# Side-chain replacements in a minibinder against a zinc ribbon protein

The target was a zinc ribbon domain-containing protein from Clostridia.

Target sequence: MKNIKNKIETIKNDIIKVNNKEYKDIFNNILSVLDDLSKVTEELIVRQESLEENIQYLDEDVTGLQDELFEEVTIEDLIEMDDEFVEINCKNCNKSLFVEKESIDNNKNIPCPFCHNDAI

Starting minibinder: SISAAVSHFSGYQAARAFRNSMILNIQIREIKDEIDFLLREFRRVEREIARGDTRPLRREYRELRRAIIPLLYEFFALYRRLRALYRML

The predicted pose of the binder on its target:
Amino acid sequence: MKNIKNKIETIKNDIIKVNNKEYKDIFNNILSVLDDLSKVTEELIVRQESLEENIQYLDEDVTGLQDELFEEVTIEDLIEMDDEFVEINCKNCNKSLFVEKESIDNNKNIPCPFCHNDAI
Amino acid sequence: SISAAVSHFSGYQAARAFRNSMILNIQIREIKDEIDFLLREFRRVEREIARGDTRPLRREYRELRRAIIPLLYEFFALYRRLRALYRML
Repeated sequence: MKNIKNKIETIKNDIIKVNNKEYKDIFNNILSVLDDLSKVTEELIVRQESLEENIQYLDEDVTGLQDELFEEVTIEDLIEMDDEFVEINCKNCNKSLFVEKESIDNNKNIPCPFCHNDAI
Repeated sequence: SISAAVSHFSGYQAARAFRNSMILNIQIREIKDEIDFLLREFRRVEREIARGDTRPLRREYRELRRAIIPLLYEFFALYRRLRALYRML
């Protein structure tokens, strides 16, 4: 940005040296357009920074609402809530299934949902 | 006869329970695999935060927690449904 403004100032000084009035007017009009573009570019940069800030505020608001709805539940608390199921492989078809730990402890026959044979 | 109709409905109920049990087992496996992946990423982020807490790391921590907690609730809900089906079998 500051390099563009320095280049614009250099061009202004070069235009002063132009003797032909018609060419000088054309160059000054071009310079005016370049100056306007520089200003629009600065406005776009500021606007982009404002949008990034607004996105951050929205993210914080969503996080705050989620915290209020779910309270302080930790992942460790959830993992520890239920360990009543275990994953086994069916002894007949070798597909993975979930069974109650109590059923294994009690030596119950558990029909495989995939092959219908006893999984244990 | 009434007895034959009751036996026929019982056969349909058992077949449905097997099919639903198969579907639930597949769904639970899929969710468990996703949870296991996200938990590995979450524990990595926890370790990195312990070494130096940064704004991108805190964002990643929140995003992972936001993804994991609903999956854990769904996982346990599927377990409860599976338990009910096993009691019908």

Every structure and outcome here was computed, and binding was never measured.

## 1. Arg29→Ile

Arg29, in the binder's first helix, formed a salt bridge with target Glu87. It would seem from the prediction that isoleucine left affinity far lower than in the starting design, which remained the parent (the best design so far). No reliable pose emerged, but losing the charge pair was a plausible cause.

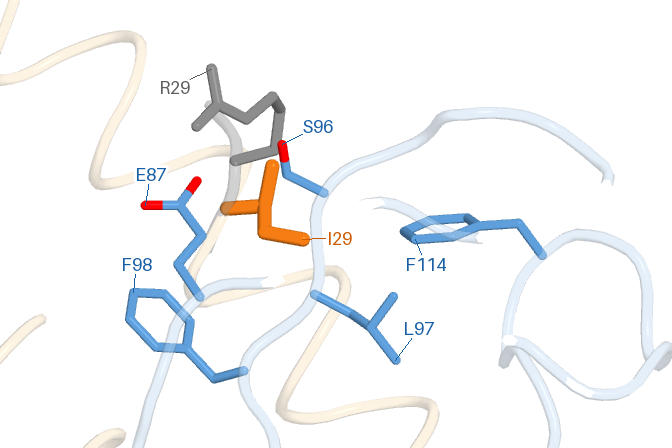
Arg29→Ile near target Glu87, Phe98 and Phe114, with the old side chain gray, the new one orange and target residues blue. Only one of the repeated predictions is pictured each time, with dashes for its possible hydrogen bonds; the text follows the consensus of the predictions, so the two can differ.

## 2. Leu82→Lys

Leu82, in the binder's second helix, rested against target Phe85 and Phe98. In silico, lysine lowered affinity sharply. The binder could not be placed with confidence; burying a charge between two aromatic rings was probably costly.

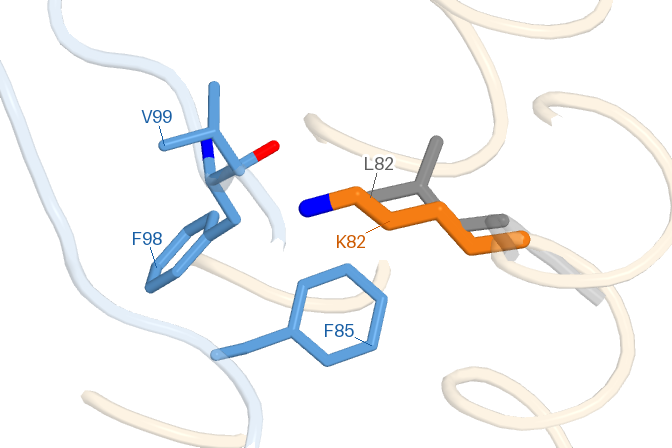
Leu82→Lys overlaid on the parent's pose, with target Phe85, Phe98 and Val99.

## 3. Leu82→Ile

The same leucine, against target Phe85 and Phe98, became its isomer. Relative to the parent, this weakened the predicted association, though less than lysine had. The pose was again uncertain. Isoleucine branches closer to the backbone, so shape may have mattered as well as hydrophobicity.

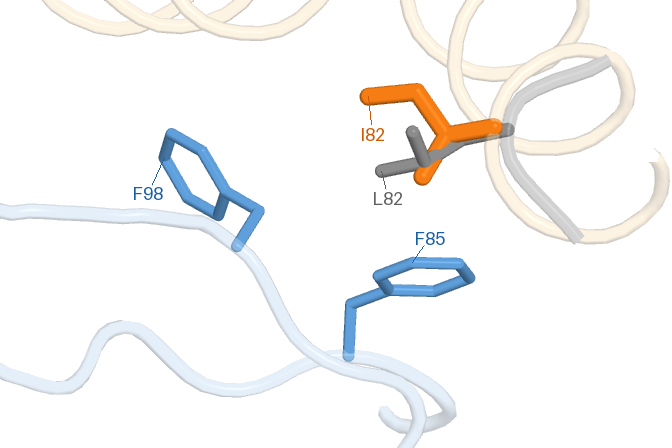
Leu82→Ile beside target Phe85 and Phe98.

## 4. Lys32→Met

Binder Lys32, in the first helix, lay against target Phe98. The methionine variant's modelled grip was looser than before. Its placement was too doubtful to explain why, although a long, uncharged chain was apparently no substitute.

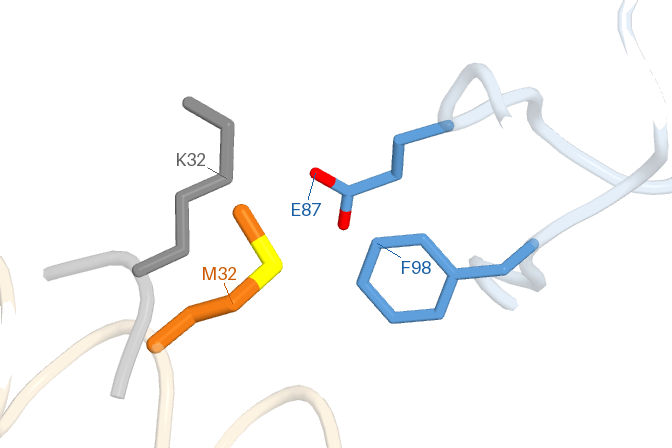
Lys32→Met near target Glu87 and Phe98.

## 5. Tyr73→Phe

Binder Tyr73, in the second helix, touched target Leu78. For the candidate carrying phenylalanine, the computed association was on par with the parent, which was retained. The ring kept Leu78 and also met target Phe70, as did binder Ile69. The hydroxyl therefore looked dispensable.

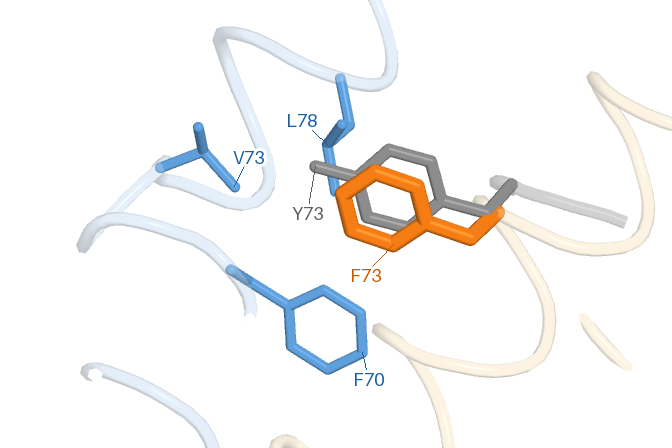
Tyr73→Phe with target Phe70, Val73 and Leu78.

## 6. Ile69→Leu and Phe76→Tyr

Both second-helix residues contacted target Leu78, and Phe76 also reached target Asp82. With these replacements, the binder was predicted to hold the target much less firmly. There was no trustworthy pose, and neither change was tried alone, so the reshaped aliphatic chain, the added hydroxyl or both could have been responsible.

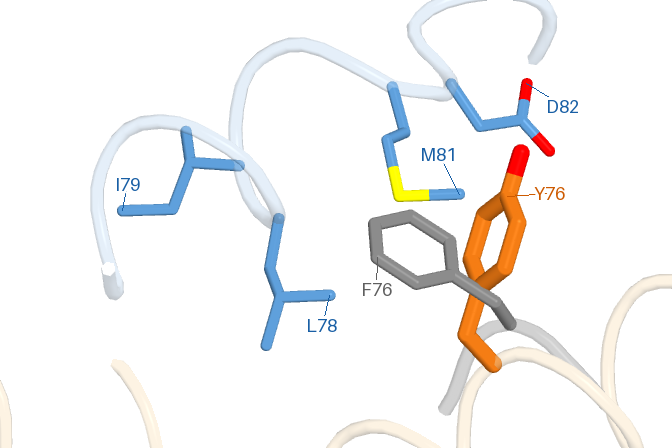
Phe76→Tyr overlaid on the parent's pose, with target Leu78, Ile79, Met81 and Asp82.

## 7. Ile68→Arg

Binder Ile68, in the second helix, sat against target Ile75. Arginine appeared to leave the computed affinity far lower. Its contacts could not be established, but a long, charged side chain likely suited this hydrophobic spot poorly.

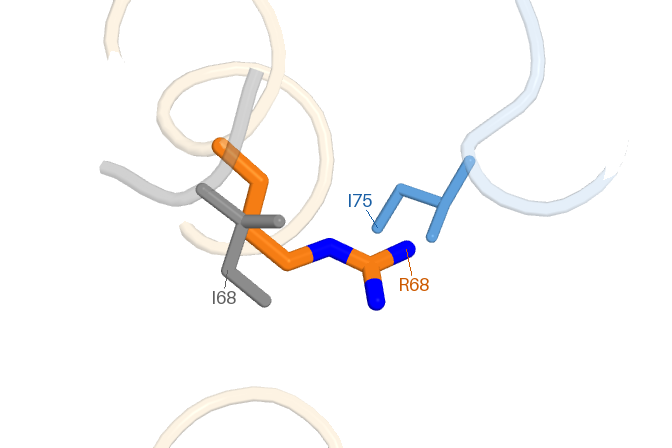
Ile68→Arg overlaid on the parent's pose, beside target Ile75.

## 8. Phe76→Arg

Binder Phe76 leaned on target Leu78 and Asp82. In silico, arginine did not appreciably alter affinity, and it was not kept. It hydrogen-bonded to the backbone of target Leu78 and touched target Met81, while binder Arg65 lost its hydrogen bond to the target's Val73 backbone. Gains and losses may have cancelled.

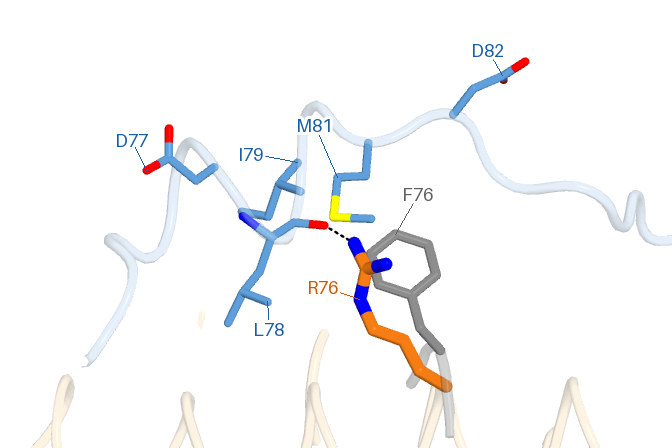
Phe76→Arg near target Leu78, Met81 and Asp82.

## 9. Glu30→Arg

Binder Glu30, in the first helix, had no consistent partner on the target. Relative to the parent, reversing its charge left the predicted association about the same, and the parent stayed. Arginine found no partner either, which probably explained the indifference.

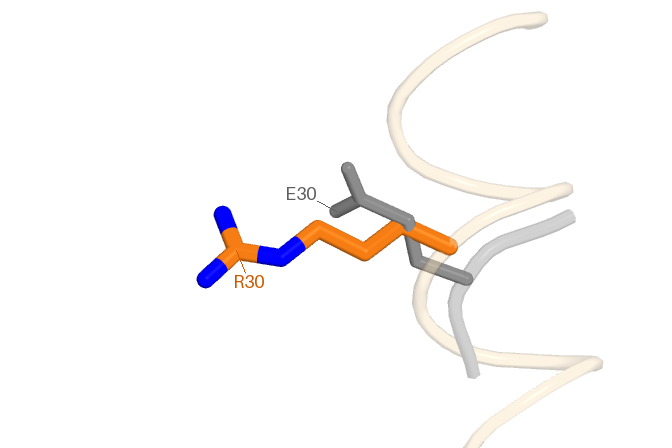
Glu30→Arg, with no target residue close enough to draw.

## 10. Phe76→Ile

Here the binder's ring against target Leu78 and Asp82 became a smaller, branched side chain. The variant's expected grip was no tighter or looser than before, so phenylalanine stayed. Isoleucine touched target Met81, and binder Arg65 traded its bond to target Val73 for a salt bridge with target Glu71. Together with the arginine result, this suggested that position 76 did not require a ring.

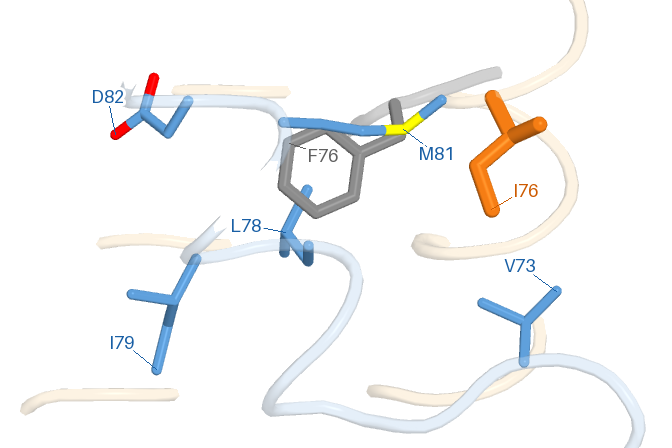
Phe76→Ile among target Val73, Leu78, Met81 and Asp82.

## 11. Arg83→Glu

Binder Arg83, in the second helix, formed salt bridges with target Glu84 and Glu100 and lay against target Phe85. For the binder carrying glutamate, the modelled association was strongly disfavored relative to the parent. No dependable pose resulted, but an acid facing two acids would presumably have turned attraction into repulsion.

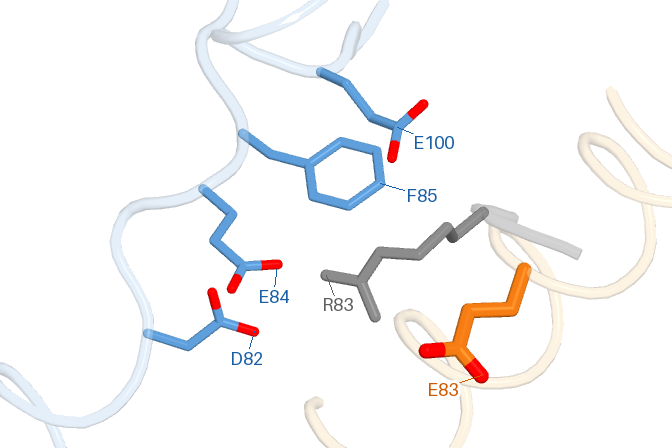
Arg83→Glu overlaid on the parent's pose, with target Asp82, Glu84, Phe85 and Glu100.

## 12. Leu72→Phe

Binder Leu72, in the second helix, contacted target Leu78. With phenylalanine, the binder was predicted to hold the target more firmly, and this candidate became the parent.

The ring spanned target Leu78 and Ile79, probably covering that hydrophobic helix face more fully. Elsewhere, binder Phe75 reached target Asp82 and binder Leu89 reached target Pro111, while binder Tyr86 lost target Phe85.

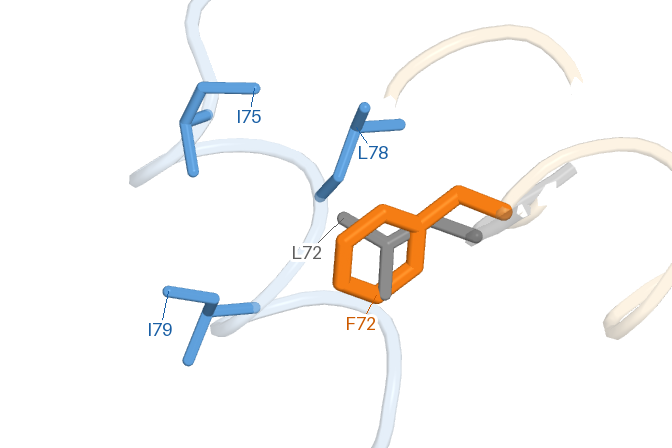
Leu72→Phe with target Ile75, Leu78 and Ile79.

## 13. Pro70→Ser

In the new parent, second-helix Pro70 touched target Phe70. Serine seemed to leave predicted affinity where it was and was not carried forward. It made no lasting contact, and binder Arg29 lost a hydrogen bond to target Ser96, suggesting that neither interaction contributed much.

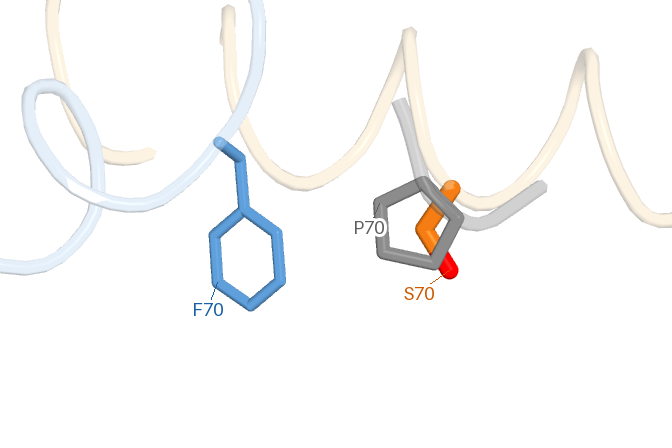
Pro70→Ser beside target Phe70.

## 14. Arg87→Lys

Binder Arg87, late in the second helix, formed a salt bridge with target Glu100. In silico, lysine left affinity essentially unchanged, so arginine stayed. The bridge disappeared, as did the bond from binder Arg29 to target Ser96. This charge pair may have been too peripheral to matter much.

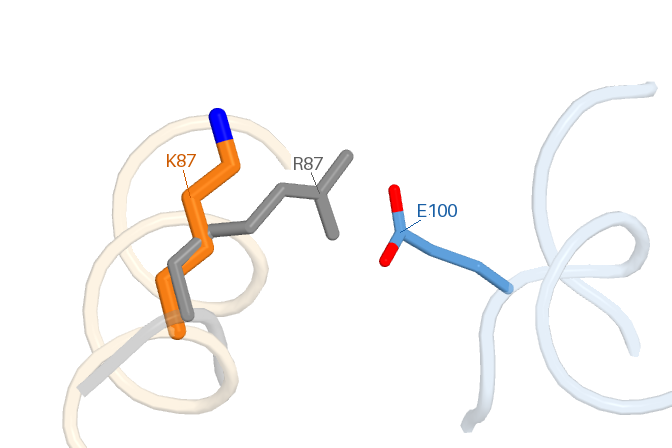
Arg87→Lys beside target Glu100.

## 15. Ala17→Trp

Binder Ala17, in the first helix, made no stable contact with the target. Relative to the parent, tryptophan strengthened the computed association, and it joined Phe72 in the next parent.

The indole lay against target Pro111, plausibly filling space that a methyl group could not; aromatic faces often pair well with proline rings. Binder Ser3 also gained contact with Pro111, a backbone-to-backbone hydrogen bond with target His116 and a hydrogen bond to target Asp118, so part of the benefit may have been indirect.

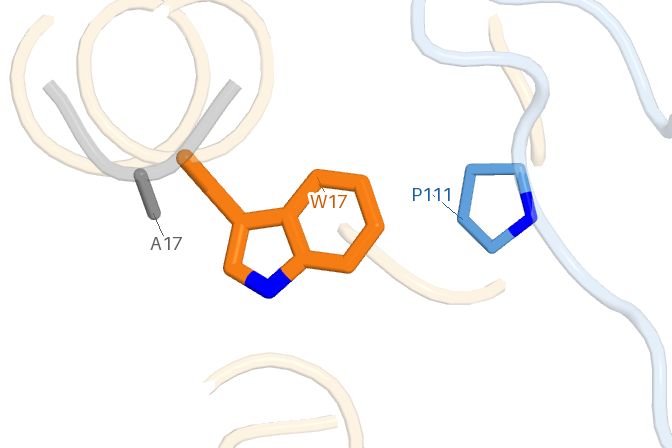
Ala17→Trp beside target Pro111.

## 16. Ser3→Ala and Tyr79→Gln

Ser3, in the binder's N-terminal loop, touched target Pro111 and hydrogen-bonded to target His116 and Asp118. Binder Tyr79, in the second helix, rested on target Phe85 and Phe98. The double variant's predicted grip was tighter than before, and both replacements were carried forward.

Ala3 lost the hydrogen bond to Asp118 but kept the backbone bond with His116 and added contact with target Asn117. Gln79 gave up Phe98, stayed against Phe85 and hydrogen-bonded to target Asp82. An amide may have suited that acidic neighbor, but neither replacement was tested alone, so the credit could not be assigned.

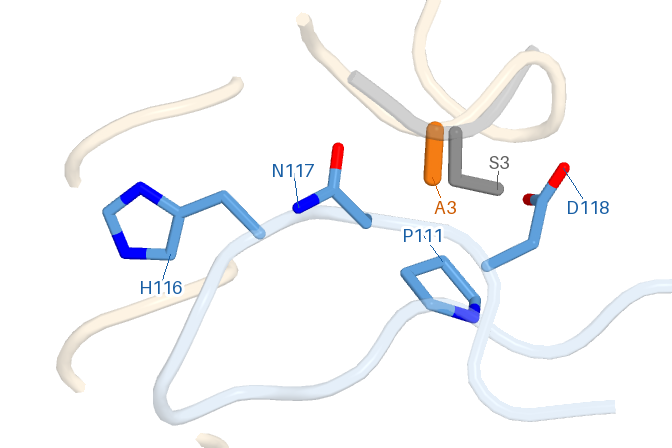
Ser3→Ala with target Pro111, His116, Asn117 and Asp118.

## 17. Phe18→Asn and Ile68→Ala

Binder Phe18, in the first helix, nestled against target Pro111, Cys112 and His116, while binder Ile68 met target Ile75. For the candidate carrying both replacements, the predicted association was heavily disfavored relative to the parent.

Asn18 kept only His116, and Ala68 scarcely reached Ile75. Binder Ala3 also lost its contacts with target Pro111, His116 and Asn117. Reduced hydrophobic packing at two separate sites was the likely cause, though the share of each was unknown.

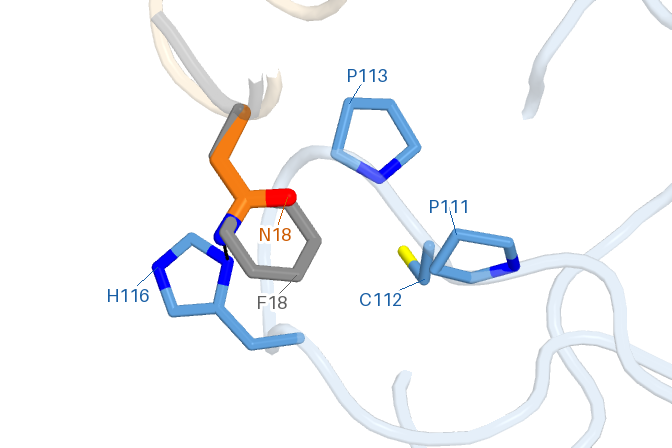
Phe18→Asn with target Pro111, Cys112, Pro113 and His116.

## The best design and what the target wants

Candidate 16, carrying Ser3→Ala, Ala17→Trp, Leu72→Phe and Tyr79→Gln, was the best overall. Its interface was confidently modelled, and its predicted binding was far better than that of the starting design.

Final sequence: SIAAAVSHFSGYQAARWFRNSMILNIQIREIKDEIDFLLREFRRVEREIARGDTRPLRREYRELRRAIIPLFYEFFALQRRLRALYRML

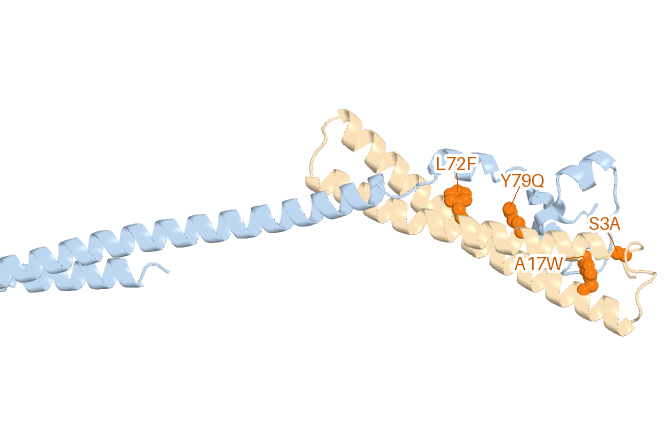
The final complex, with the target pale blue, the binder pale orange and side chains that differ from the start as orange spheres.

The predictions favored hydrophobic coverage of three target patches. The helix bearing Ile75, Leu78 and Ile79 suited binder Ile68 and Phe72. The strand residues Phe85 and Phe98 suited leucine at binder position 82. The loop around Pro111 suited binder Trp17 and probably Phe18. They also favored binder Arg29 and Arg83 opposite target glutamates, Lys32 beside target Phe98, and Ala3 with Gln79 as a pair.

Binder positions 30, 70, 73, 76 and 87 tolerated the single replacements tried. The predictions argued against charge at binder positions 68 or 82, isoleucine at 82, and removing the positive charge at 29, 32 or 83. They also disfavored combining Leu69 with Tyr76, or shrinking Phe18 and Ile68 together.